The target is DNA base-flipping protein.

Target sequence: MDQFLVQIFAVIHQIPKGKVSTYGEIAKMAGYPGYARHVGKALGNLPEGSKLPWFRVINSQGKISLKGRDLDRQKQKLEAEGIEVSEIGKIALRKYKWQP

Starting nanobody (VHH), numbered sequentially along its chain: QWQLVESGGGLVQAGGSLRLSCTASGFTSSGIHMGWYRQTAGNEREWVALILSEDRTIYADSVKGRFTISRDNAKNTVYLQMNSLKPEDTAVYYCTADVFNERILDVSRYWGQGTPVTVSS

In silico complex, binder last:
């Protein structure tokens, strides 16, 4: 069992509907401070149709890191939960960041 | 076949304490994370606590400093020690098990039946 994946996915699965977290905060909460890029890579390897709320994870600047159609996909999922997302994928962290 | 069995709920006066317990069976022991949610009448279930490891617990702001989640390492049993209880803590408390499936890289959440807690003034 890959302990890193188990831990970060457990934390990601707790992010409530209508809230977001950042790659670095997920890593820190899971016990792996400084592993933001590894979180991003793990989410990038998710199979199509994953039930994990991967779309609730954005970068530390409050922005969707993905581009083009993938940005549009993540934006749509966030908006379906009532989260305001700008055309360039910006989200107000002070309003939507999950603070456990 | 999996089971989540909660116990320890009941009626308690404000300022009092209760200890909830939950035992998971029929799950694989690896990749399982246990936690607690609660539900008040007319509202959605609200997250309360999650235990990732002995040294890694996380809590909702509303319960920090009053509630403690812990785990018996010899069993798949978690406890929620609830101290300084308030009438606002009145809810049905649900045990959860988050099971990681590494083959499909996904987490499934399983729910207990719930144990009612009433905190009277």
């Amino acid at each position: 069992m890959d302990q890193f994946l188990v831990q970060i996915f457990a934390v990601i699965h707790q992010i409530p509907k209508g809230k977001v977290s950042t790659y670095g905060e997920i890593a820190k909460m899971a016990g792996y401070p400084g592993y933001a890029r590894h979180v991003g890579k793990a989410l990038g390897n998710l199979p199509e149709g994953s039930k994990l709320p991967w779309f609730r994870v954005i970068n530390s600047q409050g922005k969707i890191s993905l581009k083009g159609r993938d940005l549009d996909r993540q934006k749509q999922k966030l908006e379906a939960e009532g989260i305001e997302v700008s055309e360039i994928g910006k989200i107000a962290l002070r309003k939507y960041k999950w603070q456990p | 076949q999996w089971q989540l069995v909660e116990s320890g709920g009941g009626l308690v006066q404000a300022g009092g304490s209760l200890r909830l317990s939950c035992t998971a069976s029929g799950f694989t022991s690896s990749g399982i994370h246990m936690g607690w949610y609660r539900q008040t009448a007319g509202n959605e279930r609200e997250w309360v606590a999650l235990i990732l490891s002995e040294d890694r617990t996380i809590y909702a702001d509303s319960v920090k400093g009053r509630f403690t989640i812990s785990r018996d390492n010899a069993k798949n049993t978690v406890y929620l020690q609830m101290n300084s209880l308030k009438p606002e803590d009145t809810a049905v408390y649900y045990c959860t098990a988050d099971v990681f499936n590494e083959r499909i890289l996904d987490v499934s959440r399983y729910w207990g039946q719930g144990t009612p807690v009433t905190v009277s003034s």

All structures and outcomes here are computed predictions, and none has been measured in an experiment.

## Variant 1: Arg56 to Phe

Changing Arg56 to Phe in the binder's CDR2 loop is predicted to be very harmful. In the starting design, the arginine lies against target Gly31. With phenylalanine, the binder cannot be placed reliably on the target, so there are no new contacts to interpret. A rigid ring may suit this spot less well than a flexible chain with a polar tip. The starting design remains the current lead.

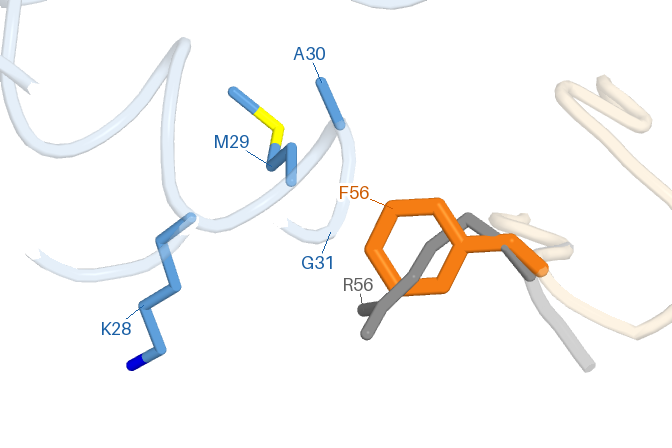
Arg56 to Phe, laid onto the earlier design's pose, with the old side chain in gray, the new one in orange and target Lys28, Met29, Ala30 and Gly31 in blue. Each close-up shows one of several predicted models, with close polar atoms joined by dashes; the description keeps to bonds found in a majority of the models.

## Variant 2: Ile58 to Asn

With Ile58 to Asn, also in CDR2, the nanobody is predicted to bind worse. The isoleucine has no consistent contact with the target, and the variant's binding orientation is uncertain, so contacts do not explain the loss. One possibility is that this part of the binder's surface needs to be nonpolar. The substitution is not kept.

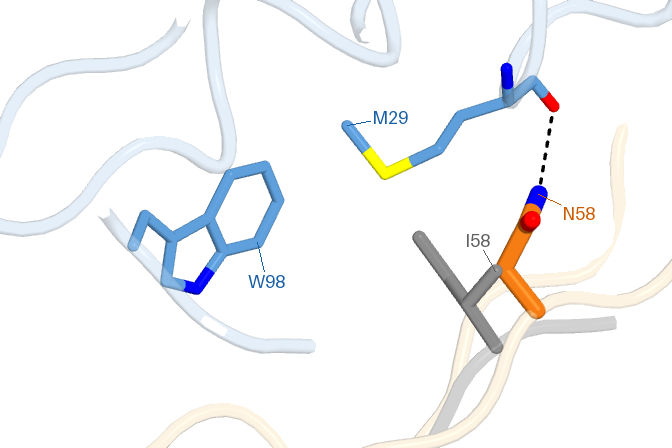
Binder Ile58 to Asn, shown with target Met29 and Trp98.

## Variant 3: Arg109 to Gly

In CDR3, Arg109 to Gly is predicted to be severely damaging. The arginine rests against target His13 and hydrogen-bonds to its side chain and backbone, as well as to target Gln14. The glycine variant has no dependable position on the target. Glycine offers neither a long chain for packing nor a guanidinium group to donate hydrogen bonds, which probably leaves this patch of target helix poorly held. The current lead keeps its arginine.

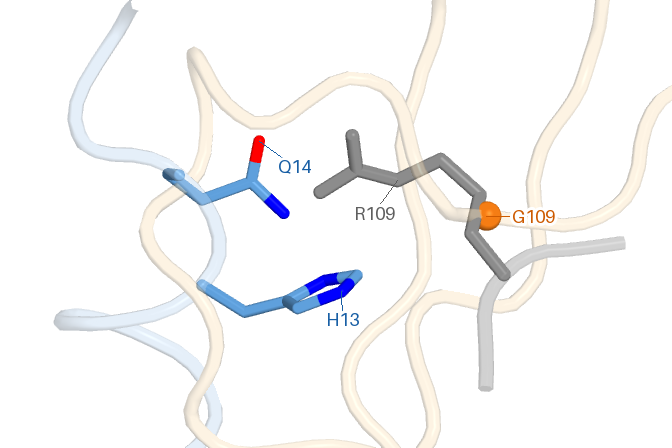
Binder Arg109 to Gly, laid onto the earlier design's pose, with target His13 and Gln14.

## Variant 4: Gly31 to Asn

The binder's Gly31 to Asn substitution, in CDR1, is predicted to be highly advantageous. Glycine only grazes target Met1 and Val6, whereas asparagine settles against both. Elsewhere, binder Trp47 gains contact with target Gln14.

The likely explanation is that a modest side chain fills space beside the target's N-terminus. Replacing glycine may also make the loop less flexible. This variant becomes the current lead, and Asn31 is carried forward.

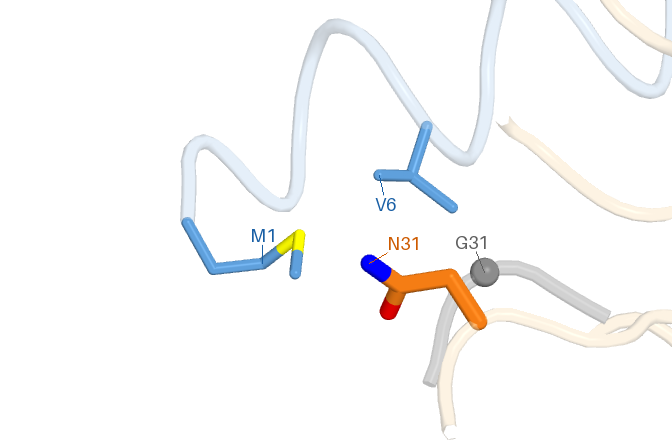
Binder Gly31 to Asn, shown with target Met1 and Val6.

## Variant 5: Arg109 to Ile

Arg109 to Ile is predicted to be harmful relative to the current lead. Isoleucine preserves the packing against target His13 but cannot make the arginine's hydrogen bond to it. The binder gains contacts with target Leu5 and Ala10, while its Asn31 and Glu102 leave target Met1 and its His33 loses a hydrogen bond to target Gln7.

Taken with the glycine result, this suggests that both bulk and hydrogen bonding matter at position 109, and that isoleucine supplies only the bulk. Arg109 stays.

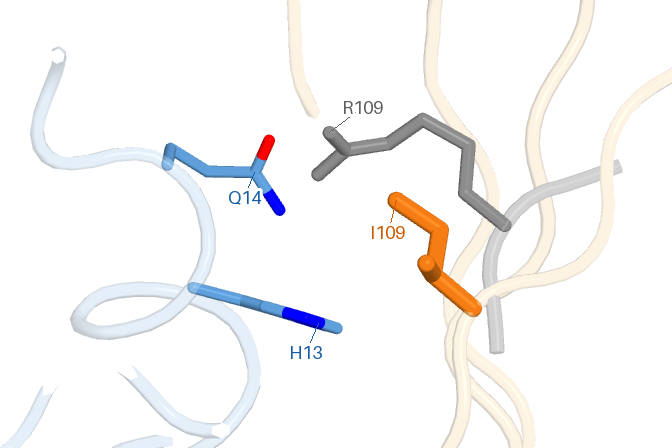
Binder Arg109 to Ile, with target His13 and Gln14.

## Variant 6: Leu50 to Gln

The variant carrying Leu50 to Gln in CDR2 is predicted to bind far worse, and it is set aside. Leucine sits against target Gln14, but with glutamine no trustworthy arrangement of the complex emerges. A polar target residue does not always call for a polar partner. Target Gln14 has methylene groups as well as an amide, and leucine may give it a nonpolar surface to rest on.

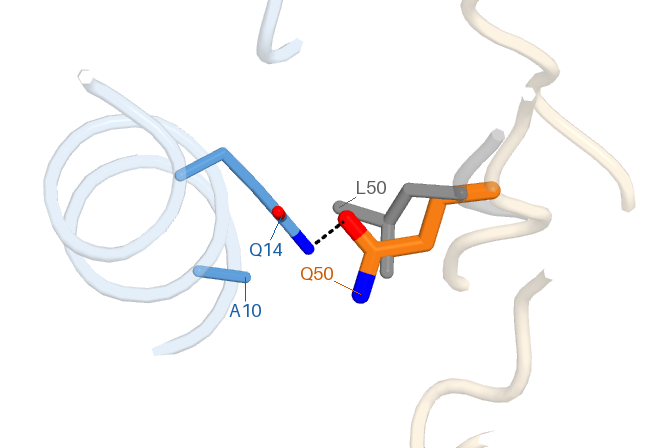
Binder Leu50 to Gln, with target Ala10 and Gln14.

## Variant 7: Leu105 to Gly

Leu105 to Gly, in CDR3, is predicted to be very damaging. The leucine nestles against target Phe9 and Pro47. Glycine gives up that packing and makes a backbone hydrogen bond to target Ser50. Other contacts shift too: binder Leu50 reaches target Ala10, for example, while binder Asn31 loses target Val6.

The new hydrogen bond appears to be poor compensation for uncovering a hydrophobic patch, and glycine may loosen the loop as well. The current lead is unchanged.

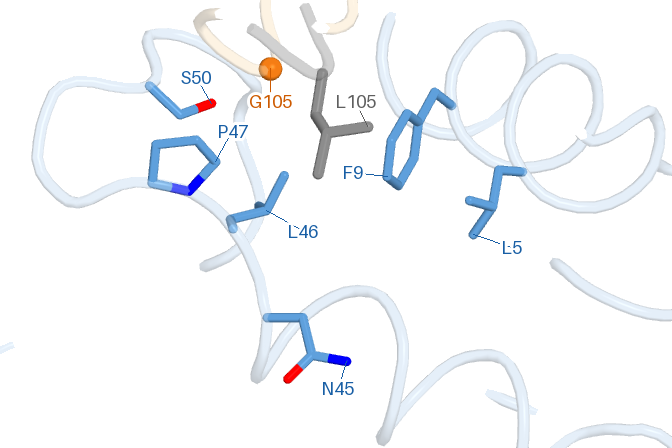
Binder Leu105 to Gly, with target Leu5, Phe9, Asn45, Leu46, Pro47 and Ser50.

## Variant 8: Phe100 to Met

Another CDR3 substitution, Phe100 to Met, is predicted to be harmful. The phenylalanine lies against target Val6 and Phe9, whereas methionine touches target Met1 and Phe9. Binder Leu105 picks up contacts, but binder Val107 loses its packing with target Phe9 and Leu52.

Both side chains are hydrophobic, so shape is the likelier issue. A flat, rigid ring may organize this nonpolar cluster better than a flexible chain does. Phe100 is retained.

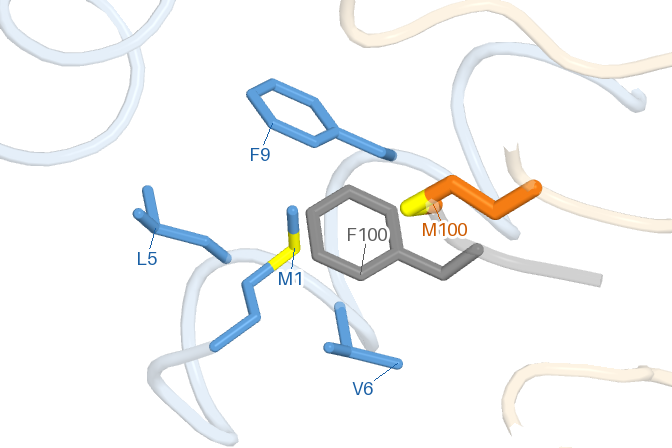
Binder Phe100 to Met, with target Met1, Leu5, Val6 and Phe9.

## Variant 9: Ile104 to Leu

With Ile104 to Leu in CDR3, the nanobody is predicted to bind better. Either side chain merely brushes target Pro47. Elsewhere, binder Ile58 comes to rest against target Trp98, and binder Asp106 loses its packing and hydrogen bond with target Lys51.

The local contacts do not explain the gain. Moving the side-chain branch away from the backbone might let the loop adopt a more suitable shape. This variant becomes the current lead, carrying Asn31 and Leu104.

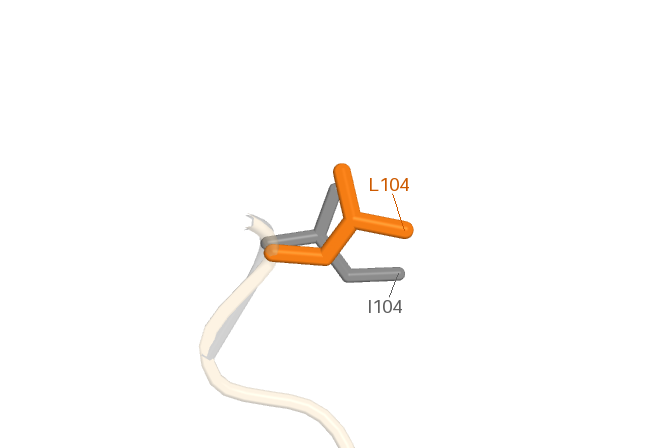
Binder Ile104 to Leu, with no target residue close enough to be drawn.

## Variant 10: Ile58 to Phe

Back in CDR2, Ile58 to Phe is predicted to be helpful. Where isoleucine touches target Trp98, phenylalanine meets target Met29 and Pro100. The hydrogen bonds also rearrange. Binder Asn31 now bonds to target Gln3, binder His33 switches from target Gln7 to the backbone of target Val6, and binder Ser53 takes up Gln7. Binder Leu52 loses its backbone bond to that glutamine and its packing with target Val11.

A larger hydrophobic side chain plausibly reaches more nonpolar surface here, which also fits the poor result with small, polar asparagine. Phe58 joins Asn31 and Leu104 in the current lead.

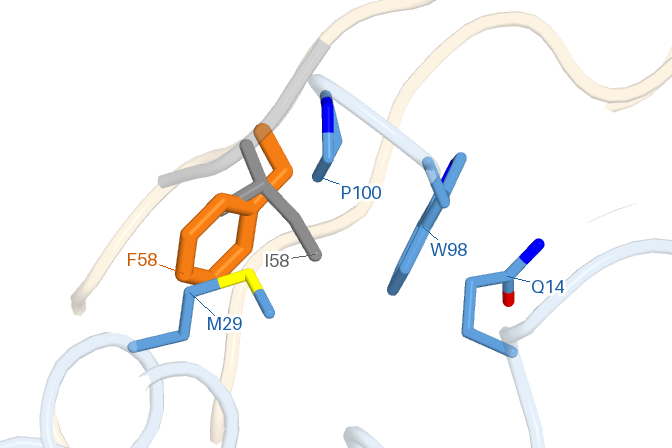
Binder Ile58 to Phe, with target Gln14, Met29, Trp98 and Pro100.

## Variant 11: Glu102 to Ile

Glu102 to Ile, in CDR3, is predicted to be strongly damaging. The glutamate lies along target Met1 and hydrogen-bonds to the backbone of target Asp2, despite being close to that residue's negative charge. Isoleucine simply rests against Asp2. The hydrogen bonds that binder Asn31, His33 and Ser53 gained in the previous variant disappear, and His33 returns to target Gln7.

Removing a like-charge pair can look attractive, but here the bond to the target's backbone seems to outweigh any repulsion. Glu102 stays.

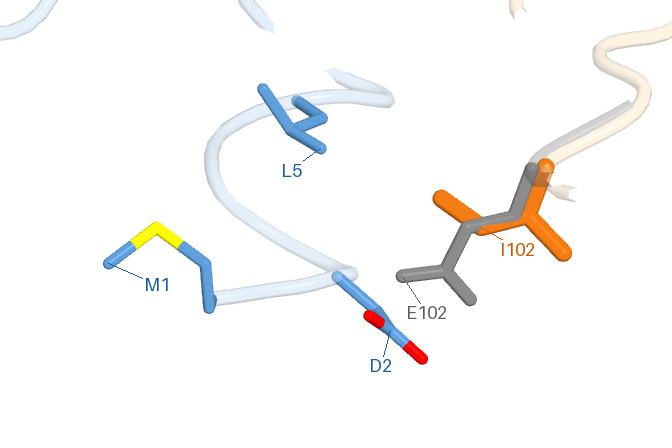
Binder Glu102 to Ile, with target Met1, Asp2 and Leu5.

## Variant 12: Leu52 to Gln

The nanobody with Leu52 to Gln in CDR2 is predicted to bind much worse. Leucine makes only glancing contact with target Gln7, Ala10, Val11, Met29 and Ala30, and glutamine skims the same residues apart from Ala10. Among the shifts nearby, binder Asn31 and His33 lose their hydrogen bonds to target Gln3 and Val6, respectively.

The surroundings of position 52 are mostly nonpolar, so an amide may shed water there without finding a replacement partner. The current lead keeps its leucine.

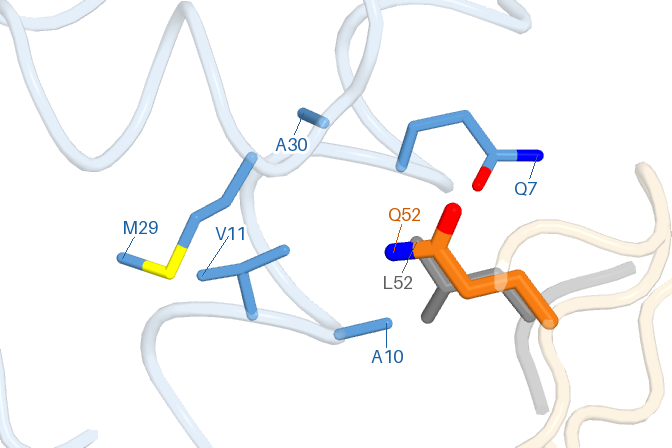
Binder Leu52 to Gln, with target Gln7, Ala10, Val11, Met29 and Ala30.

## Variant 13: Glu54 to Leu

In the same loop, Glu54 to Leu is predicted to be harmless, leaving the design about level with the current lead. Both side chains lean on target Gln7. That contact apparently needs some side-chain bulk but does not depend on a negative charge. With no clear advantage, the substitution is not carried forward.

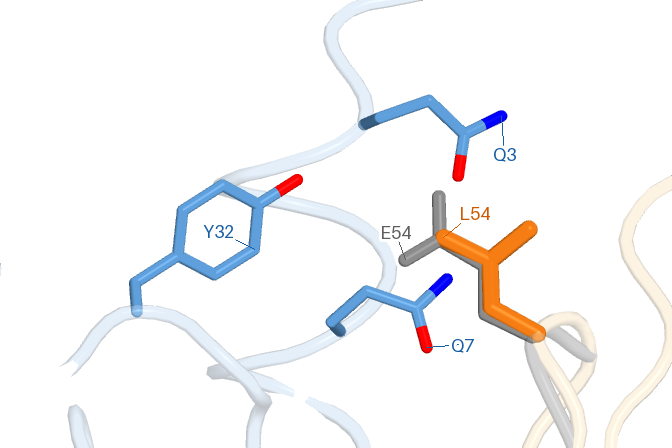
Binder Glu54 to Leu, with target Gln3, Gln7 and Tyr32.

## Variant 14: Phe100 to Pro

Changing Phe100 to Pro is predicted to be very harmful. In the current lead, the aromatic ring spans target Met1, Leu5, Val6 and Phe9, while proline reaches only Met1 and Val6. Farther away, binder Arg56 loses target Ala30 and binder Phe58 loses target Pro100.

Proline is probably too compact to cover this hydrophobic face, and its constrained backbone may distort CDR3. The variant is dropped.

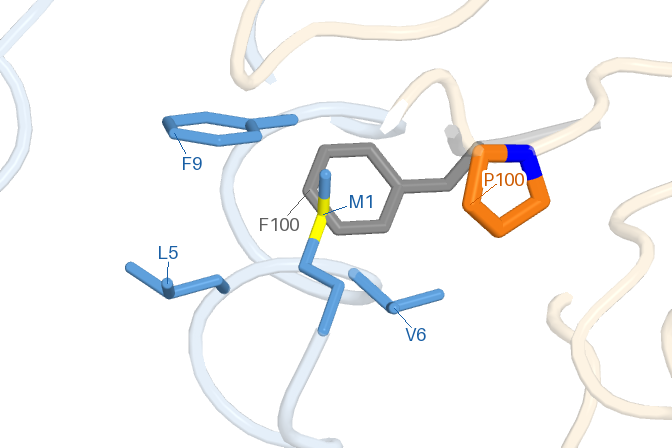
Binder Phe100 to Pro, with target Met1, Leu5, Val6 and Phe9.

## Variant 15: Leu52 to Phe

Leu52 to Phe is predicted to be severely damaging. The ring presses against target Ala10 and Val11, which leucine only skims. However, binder His33 loses both its packing and its hydrogen bond with target Val6, and binder His33 and Arg56 replace Ser53 as partners of target Gln7.

Closer contact at one position may come at the expense of its neighbors. Since glutamine also fares badly, this site seems to favor a nonpolar side chain of moderate size. Leu52 remains.

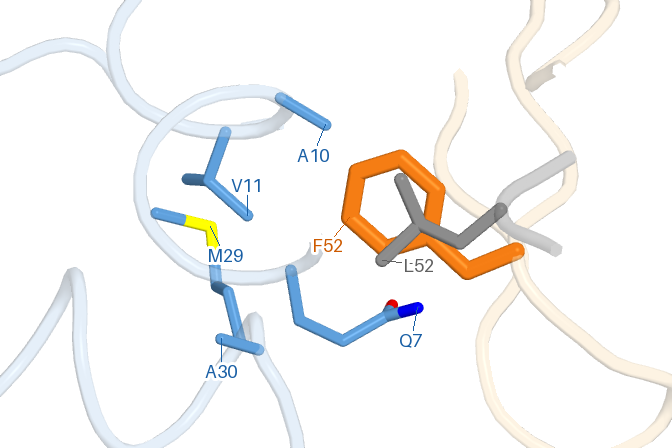
Binder Leu52 to Phe, with target Gln7, Ala10, Val11, Met29 and Ala30.

## Variant 16: Phe100 to Met

Phe100 to Met, now made alongside Leu104 and Phe58, gives a variant that is predicted to bind far worse. Methionine keeps contact with target Met1, Val6 and Phe9 but misses Leu5. CDR3 gains contacts with target Ser50 and Lys51, while binder Arg56, Phe58 and Lys64 lose interactions with target Ala30, Pro100 and Gln99, respectively.

Methionine falls short in both backgrounds, and proline does too, supporting the inference that this patch favors a broad aromatic ring. The current lead stands.

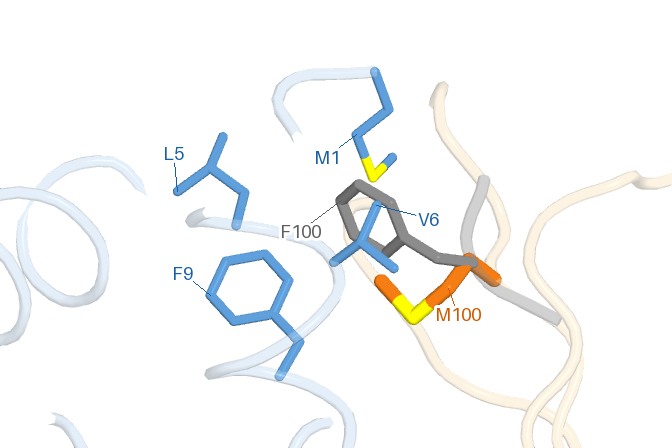
Binder Phe100 to Met, shown beside target Met1, Leu5, Val6 and Phe9.

## Variant 17: Asp98 to Ser

In CDR3, Asp98 to Ser is predicted to be tolerated, with essentially no change from the current lead. Aspartate hydrogen-bonds to target His13, whereas serine makes no lasting contact with the target. The bond may add little because binder Arg109 also engages that histidine in the current lead. The substitution is not adopted.

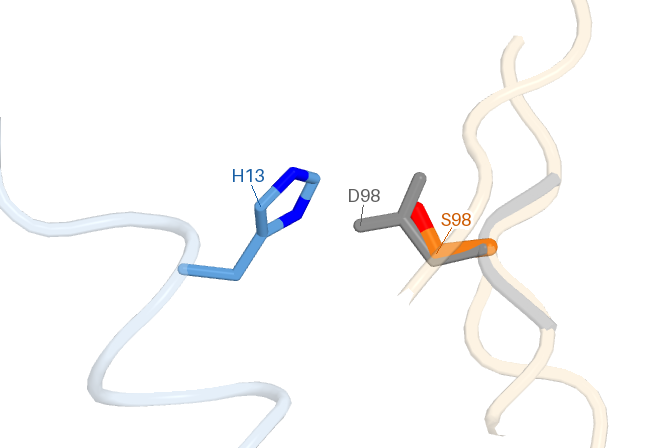
Binder Asp98 to Ser, with target His13.

## The best design and what the target favors

The best design overall is variant 10, which combines Gly31 to Asn, Ile58 to Phe and Ile104 to Leu. It is predicted to bind far better than the starting nanobody, and its interface is modelled with confidence.

Final sequence: QWQLVESGGGLVQAGGSLRLSCTASGFTSSNIHMGWYRQTAGNEREWVALILSEDRTFYADSVKGRFTISRDNAKNTVYLQMNSLKPEDTAVYYCTADVFNERLLDVSRYWGQGTPVTVSS

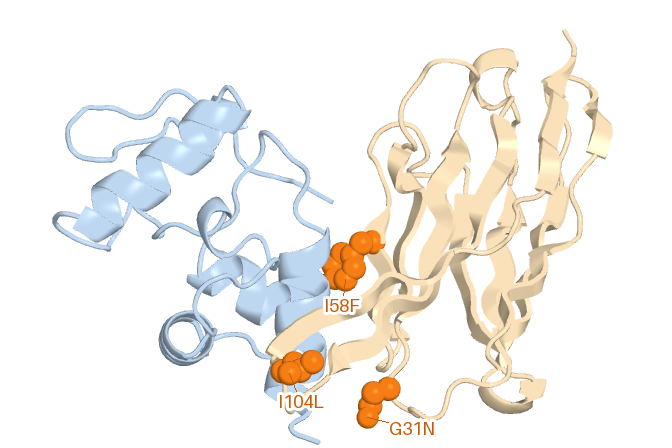
The whole final complex, with the target in pale blue, the binder in pale orange and the side chains that differ from the start as orange spheres.

The predictions favor a binder whose CDR3 covers the nonpolar face of the target's N-terminal helix and the loop beside it. This calls for an aromatic ring at binder position 100, against target Met1, Leu5, Val6 and Phe9, and a hydrophobic side chain such as leucine at 105, against target Leu46 and Pro47. Leucine is also preferred to isoleucine at binder position 104, though direct contact does not explain why.

In the binder's other loops, the favored residues are asparagine at 31, reaching target Gln3 and Val6, and phenylalanine at 58, reaching target Met29 and Pro100. Leucine is preferred at binder positions 50 and 52. The charged binder residues that appear most important are Arg109 at target His13 and Gln14, Arg56 at target Met29 to Gly31, and Glu102 at the backbone of target Asp2. Binder positions 54 and 98 look more forgiving, each accepting the uncharged replacement tried.

The predictions argue against stripping the side chain from binder position 105 or 109, putting a polar amide at 50, 52 or 58, or replacing the ring at 100 with methionine or proline. They also disfavor adding hydrophobic bulk indiscriminately: position 52 is better served by leucine than by phenylalanine, and positions 56, 102 and 109 by charged side chains that can hydrogen-bond to the target.